Target sequence: MPAYDLQKAEDLKRTWTDRLVMAKADKPELKRFEGKVGRVVTVNWSGKALVDFSDGAWYDIPASEEYLTPLAPDDPNRAKYDPKANSAQAHPERKS

Starting nanobody sequence: QVQLVESGGGLVQAGGSLRLSCAASGLTSSIYMMGWFRQAPGKEREFVAAIDRGGKIDYADSVKGRFTISRDNSKNTQYLQMNSLKPEDTAVYYCAAEVLVDPPGPVFKTYWGQGTQVTVSS

Co-folded model of the target and the binder:
Amino acid sequence: MPAYDLQKAEDLKRTWTDRLVMAKADKPELKRFEGKVGRVVTVNWSGKALVDFSDGAWYDIPASEEYLTPLAPDDPNRAKYDPKANSAQAHPERKS
Amino acid sequence: QVQLVESGGGLVQAGGSLRLSCAASGLTSSIYMMGWFRQAPGKEREFVAAIDRGGKIDYADSVKGRFTISRDNSKNTQYLQMNSLKPEDTAVYYCAAEVLVDPPGPVFKTYWGQGTQVTVSS
């Protein structure tokens, strides 16, 4: 697929933005994120998700299931995401 | 308010060169990516080149080896050097920038310039 397809980038923004994800640590460049849960801040027009793993930085990772595993709404790993150092959230994920 | 202003377009013979400039103003935060798109009559706007905040550069296959994108961060300006121009490069060239805007929360917005015409005659 051609890079920088603007319609595809907008579709990826809609699909991925604000989702909680885990990086696929079987890729060597993502090993450092093993076991961590991040939040997709947005997707840029090159199809890269900007992921916040709560360490003060945002990381560019391709917005695809080859690289990121989105967490289902009831996934217990969602509780591992700490949006800030002052997050007191240990609350469980809610059923809808 | 963010504004992007292109310059450097014009008419040139095939094999010639042009250098496009795009200056950004009104920024409240850093530019995450800048780039160029082009639109020929009757066609969809297509990607040409981009440079991200870390300096990673990508080109469309049709322009690789002929076009060079660069930037001057102190001026919030990017440049597209276009060499070995062909008639099929004829298009309106649009500067684009992806900027982080904070309120109501951090989101990326894409801003566009008004475009500059490049015409390559045979």

The target was a DUF4926 domain-containing protein from Planctomycetia. The site centered on strand residues V41 through N44, L50 and D60, bordered by Y4, W45 and W58 in loops and L6, E10 and K13 in a helix. Numbering runs sequentially along each chain and follows no antibody scheme. All structures here were modeled, so every effect on binding is a prediction rather than a measurement.

The starting nanobody, the first incumbent, had no reliable placement on the target, so its residues had no assignable contacts. Round 1 made the replacement D58V in CDR2, exchanging an acid for a small hydrophobic side chain. Predicted binding was weaker, and the placement stayed uncertain.

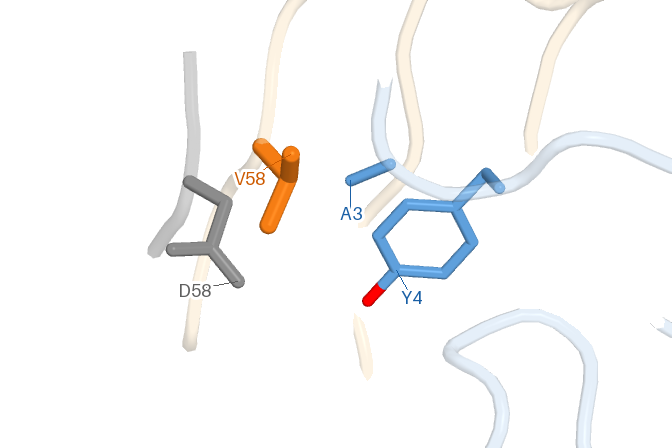
D58V near target A3 and Y4, with the old side chain gray, the new one orange and target residues blue. Throughout, dashed lines are the polar contacts of just the one model drawn; the discussion ignores those that don't recur across predictions.

Round 2 tried F108R/T110Y in CDR3, again at positions with no known partners. The pair was computed to be unfavorable. No dependable pose emerged to show which replacement was responsible.

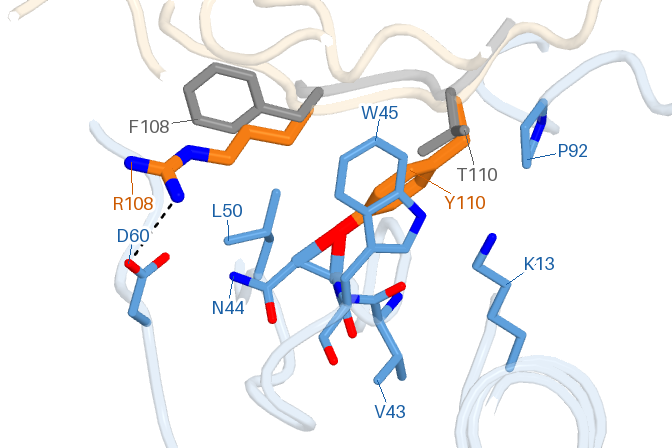
F108R/T110Y near target K13, W45 and L50, with the old binder overlaid on the new pose.

Round 3 put a long, positive side chain into the still unplaced CDR3 with G105R. Predicted binding was about the same, the docking remained unresolved, and the replacement was not kept.

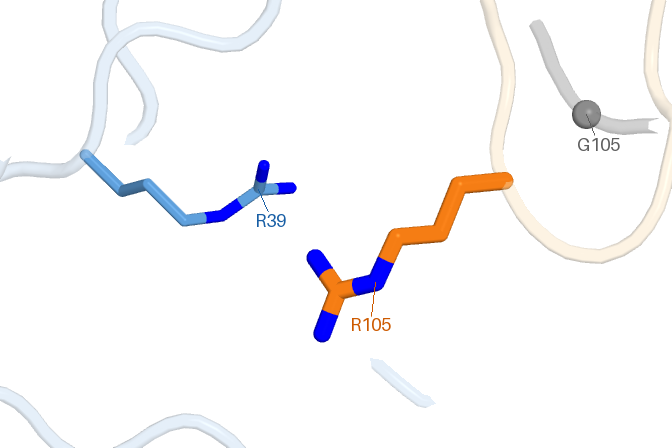
G105R beside target R39.

Round 4 combined G35S in CDR1 with D58E in CDR2, neither site having established contacts. This was predicted to impair binding, with no trustworthy interface to explain why.

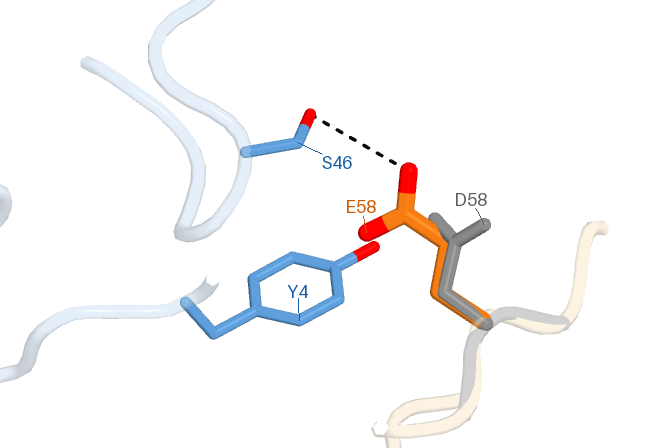
D58E near target Y4 and S46, with the old binder overlaid on the new pose.

Round 5 removed a negative charge from CDR3 with E98T, where the glutamate's partners were unknown. The variant was predicted to bind worse and also lacked a settled pose.

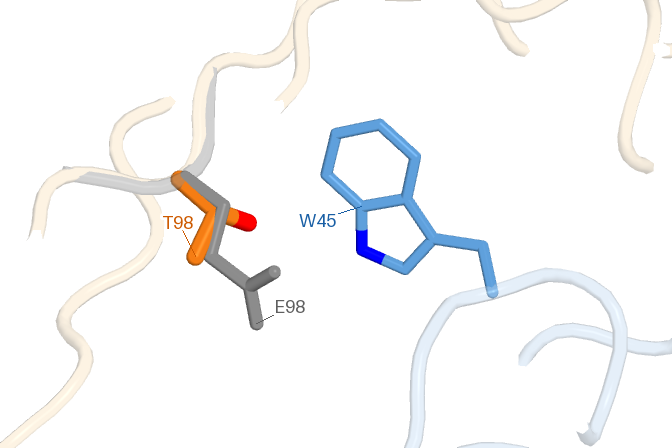
E98T near target W45, with the old binder overlaid on the new pose.

Round 6 tried M33E in CDR1, replacing a methionine with no defined contacts. It was predicted to improve binding and became the incumbent. The nanobody now had a credible pose, in which E33 lay against target N44 and W45 and hydrogen bonded to the W45 backbone. That bond, which a methionine side chain is poorly suited to make, may have helped fix the orientation.

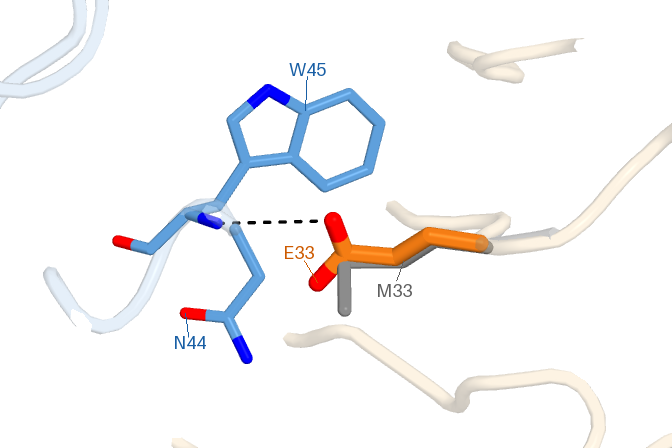
M33E beside target N44 and W45, with the old binder overlaid on the new pose.

Round 7 made E33M/E98M/G105R/T110D. Besides the E33 contacts just described, binder E98 had formed a salt bridge with target K13 and rested on W45, T110 had grazed W45, and G105 had no consistent partner. Predicted binding was stronger, and all four replacements were carried forward.

In a shifted pose, M33 and M98 both packed against target N44 and W45, while R105 found no stable contact. D110 took over the K13 salt bridge and hydrogen bonded to W45, despite lying near the like-charged target E10. Binder Y32 moved from target W58 to a hydrogen bond with N44. Moving the acid to position 110 plausibly preserved the charge pairing while letting methionines cover the tryptophan, though no replacement could be credited alone. Glutamate at 33 was evidently dispensable in this setting.

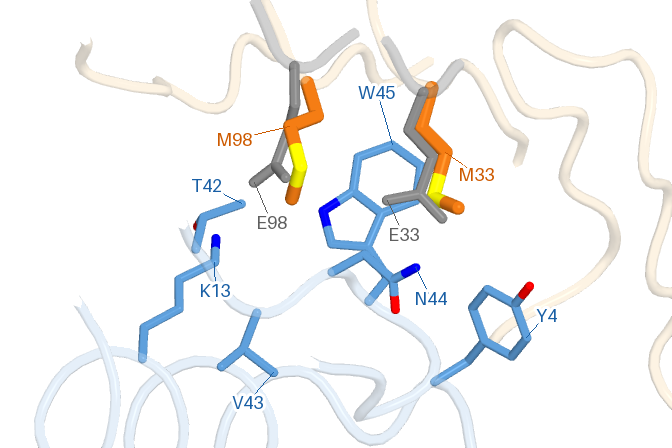
E98M and E33M among target Y4, K13, N44 and W45.

Round 8 tested P104R at a CDR3 proline that had no regular contact with the target. Predicted binding hardly changed, and the incumbent stayed. R104 only brushed target N86, and a new hydrogen bond from the backbone of binder R105 to target R39 brought no evident benefit.

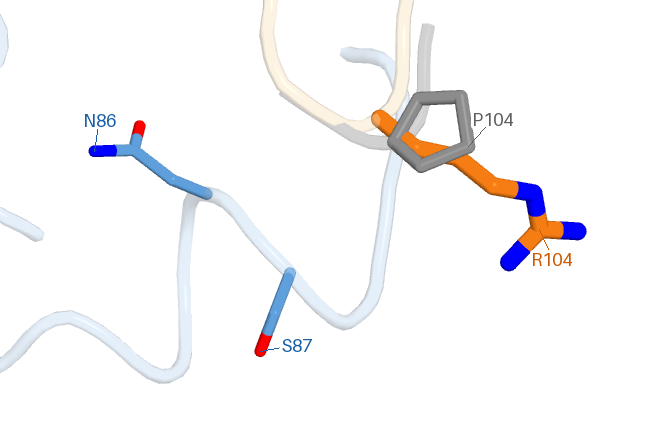
P104R near target N86 and S87, with the old binder overlaid on the new pose.

Round 9 tried T28I/V107I, at CDR1 and CDR3 positions that did not consistently reach the target. The pair was predicted to be harmless but was not adopted. Neither isoleucine engaged the target. The pose shifted, trading packing and a hydrogen bond at target Y4 for backbone hydrogen bonds with Y4 and L6, apparently an even exchange.

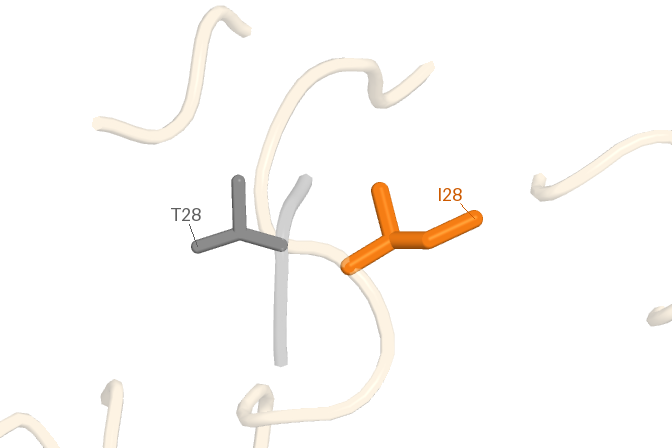
T28I, with the old binder overlaid on the new pose and no target residue close enough to draw.

Round 10 made A96L/L100E in CDR3, where A96 had sat against target W45 and L100 had skimmed Q89. The variant was predicted to bind worse. L96 still touched W45 and E100 hydrogen bonded to target H91, but the pose moved and binder Y32 lost its hold on target N44. The larger leucine may have crowded the tryptophan, although the two replacements were not separated.

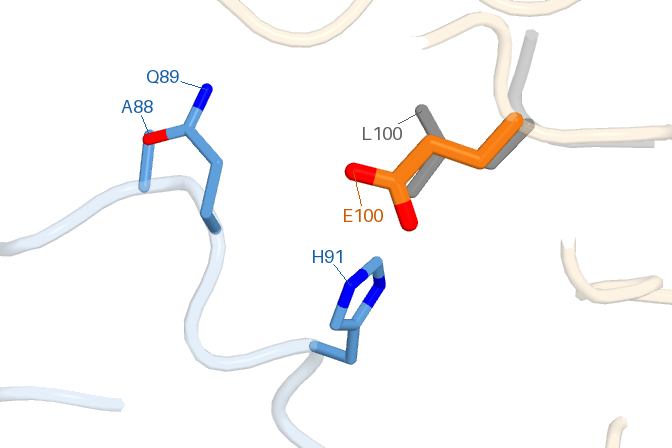
L100E near target A88, Q89 and H91.

Round 11 tested P106A, at a CDR3 proline in marginal contact with target R39. It was computed to be neutral and was not retained. A106 packed against target V41 and W58, suggesting that either small nonpolar residue could fit here.

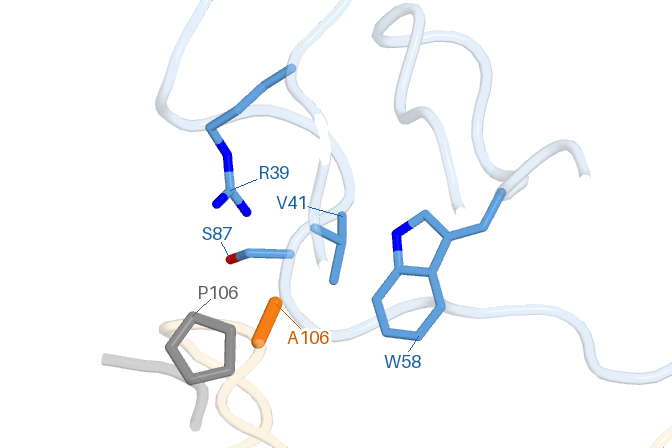
P106A among target R39, V41, W58 and S87.

Round 12 combined Y32F/G54Y. Binder Y32 had hydrogen bonded to target N44 and packed on N44 and L50, while G54 in CDR2 had no persistent partner. The pair was predicted to be harmful. F32 kept only the L50 contact, and the pose shifted, costing binder D58 its hydrogen bond to target Y4. Y54 reached target P92 and R94, but this did not compensate. Loss of the tyrosine hydroxyl at 32 was a plausible cause, though not an isolated one.

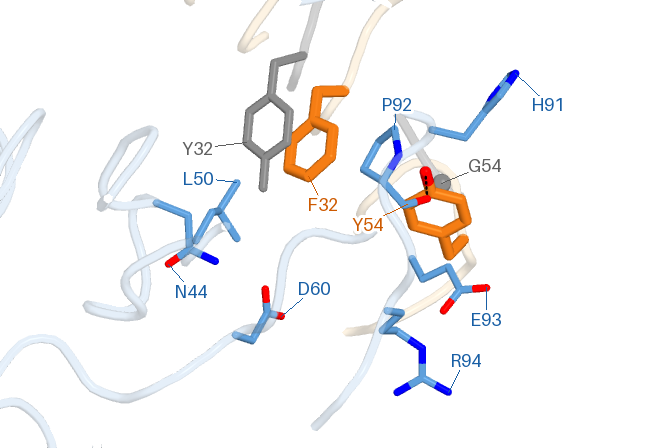
Y32F/G54Y with target N44, L50, D60, P92 and R94.

Round 13 made Y32R/G35L/G54R/D110E. Binder Y32 had engaged target N44 and L50, and D110 had held K13 and W45; G35 had lightly touched W45, and G54 had been free. Predicted binding was far weaker, and no reliable pose survived. Altering two polar anchors while enlarging two glycines probably disrupted the fit, but the damage could not be apportioned.

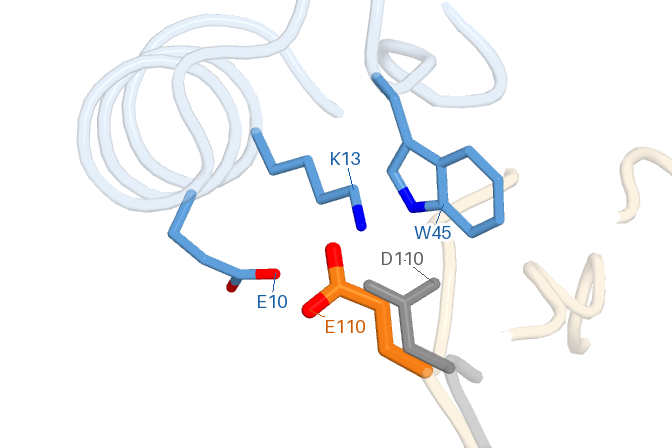
D110E near target E10, K13 and W45, with the variant overlaid on the earlier design's pose.

Round 14 tried I31L/M34T in CDR1, where I31 had made no lasting contact and M34 had just reached target W45. The pair was computed to be favorable and entered the incumbent. The new residues were no more engaged than the old, but neighboring Y32 gained packing on target T42. The effect may have been indirect, through the shape of the loop.

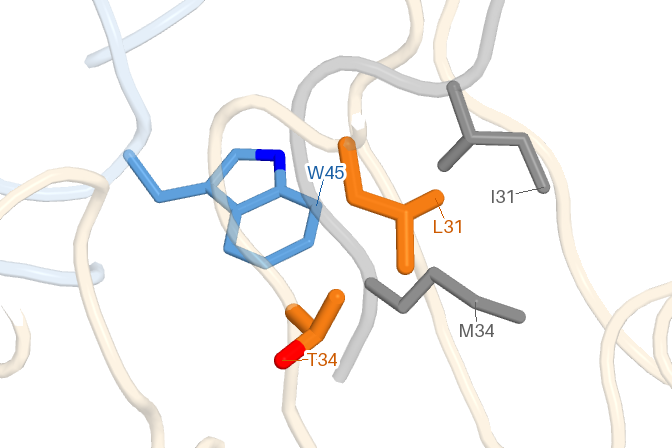
M34T and I31L with target W45.

Round 15 returned to P104R on this background, the proline still having no steady partner. It was predicted to be helpful and was kept. R104 made only glancing contact with target N86 and S87, which did not explain the gain. Its neutral result in round 8 suggested that any benefit depended on context.

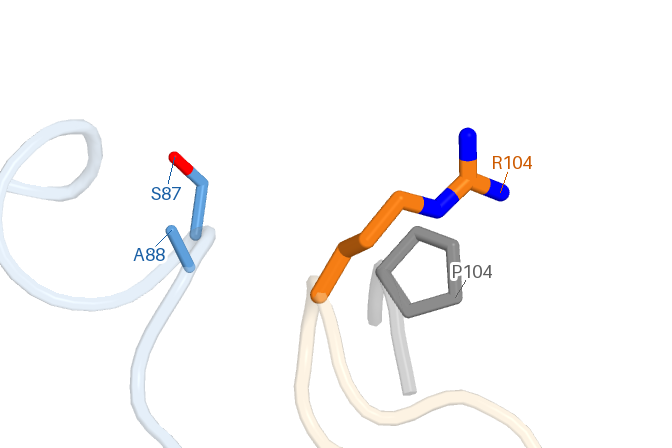
P104R near target S87 and A88.

Round 16 tested P103S, at a CDR3 proline that grazed target N86 and Q89. Predicted binding was essentially unchanged, and the incumbent stood. S103 merely skirted target H91, consistent with a peripheral position.

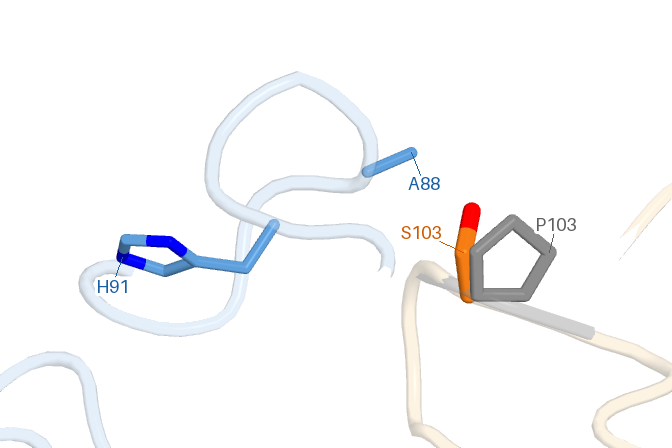
P103S near target A88 and H91.

Round 17 tried P103S/V107E, changing the same lightly engaged proline and a valine with no regular contact. The pair was predicted to be harmless, with no gain, and was set aside. S103 formed a backbone hydrogen bond with target A88, and E107 brushed V41. Binder R105 lost its backbone bond to target R39 and P106 its packing on V41, so gains and losses may have canceled.

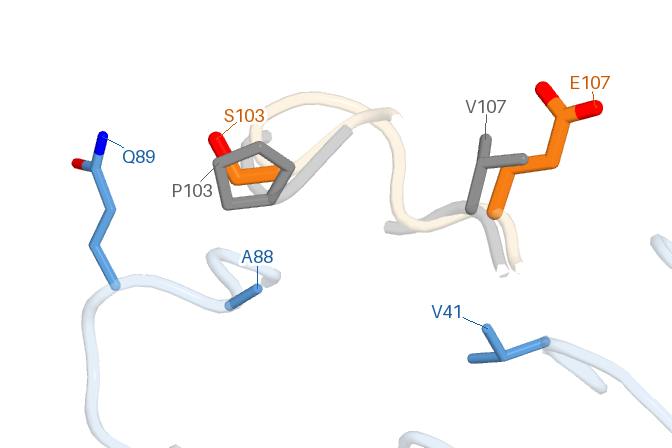
P103S/V107E near target V41, A88 and Q89.

Round 18 made L31P/Y32V/R104F/F108Q. Binder Y32 had packed on target T42, N44, L50 and D60, hydrogen bonding to N44 and D60, and F108 had covered V41, T42, L50 and W58. L31 had been free, and R104 had brushed N86 and S87. The variant was predicted to bind far worse.

P31 and F104 had no stable partners, V32 retained only T42 and L50, and Q108 left the hydrophobic patch to hydrogen bond with target K13. The pose shifted, breaking the salt bridge between binder R53 and target D60. Stripping both aromatic rings from the strand surface was the likeliest cause, although the other replacements may have contributed.

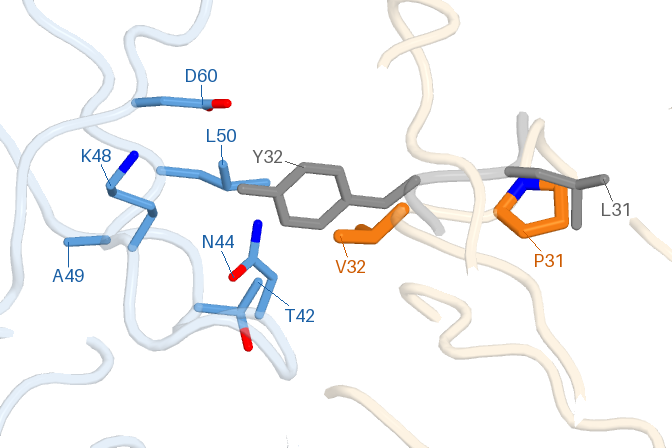
Y32V and L31P with target T42, N44, L50 and D60.

The best design overall was the incumbent from round 15, which differed from the start by I31L/M34T/E98M/P104R/G105R/T110D. Its predicted binding was far stronger than the starting nanobody's, and its interface was modeled with confidence.

Final nanobody sequence: QVQLVESGGGLVQAGGSLRLSCAASGLTSSLYMTGWFRQAPGKEREFVAAIDRGGKIDYADSVKGRFTISRDNSKNTQYLQMNSLKPEDTAVYYCAAMVLVDPRRPVFKDYWGQGTQVTVSS

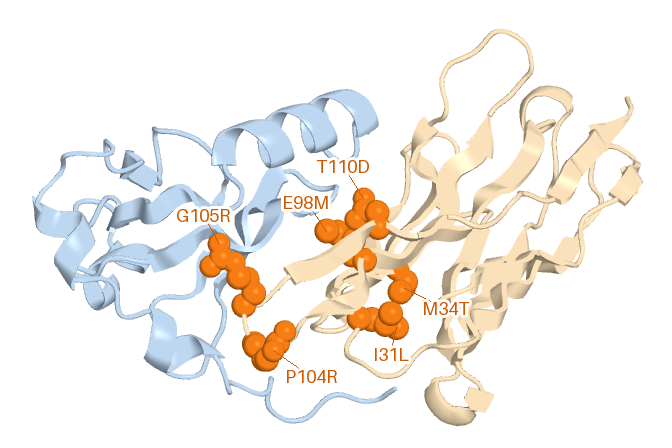
The whole final complex, with the target pale blue, the binder pale orange and side chains that differ from the start as orange spheres.

The predictions favored a binder that covered the target's exposed hydrophobic surfaces and secured their polar edges. On the strands, this meant tyrosine at binder position 32, with a ring for target T42 and L50 and a hydroxyl for N44 and D60, and phenylalanine at 108 over V41, L50 and W58. Around target W45, the favored design used flexible methionines at 33 and 98 and a small alanine at 96. Binder F37, R45 and W112, all in the framework, covered target L6, while F47, A50 and D58 met Y4.

The favored charges were an aspartate at binder position 110 for target K13 and W45, and arginines at 53 and 105 for target D60 and D18. Binder positions 28, 103, 106 and 107 tolerated the replacements tried. The predictions argued against removing the rings at 32 and 108 or the hydroxyl at 32, and against adding bulk at 35, 54 or 96, though each warning rested on combined replacements. New contacts with target H91 through R94 did not make up for loosening the central interface.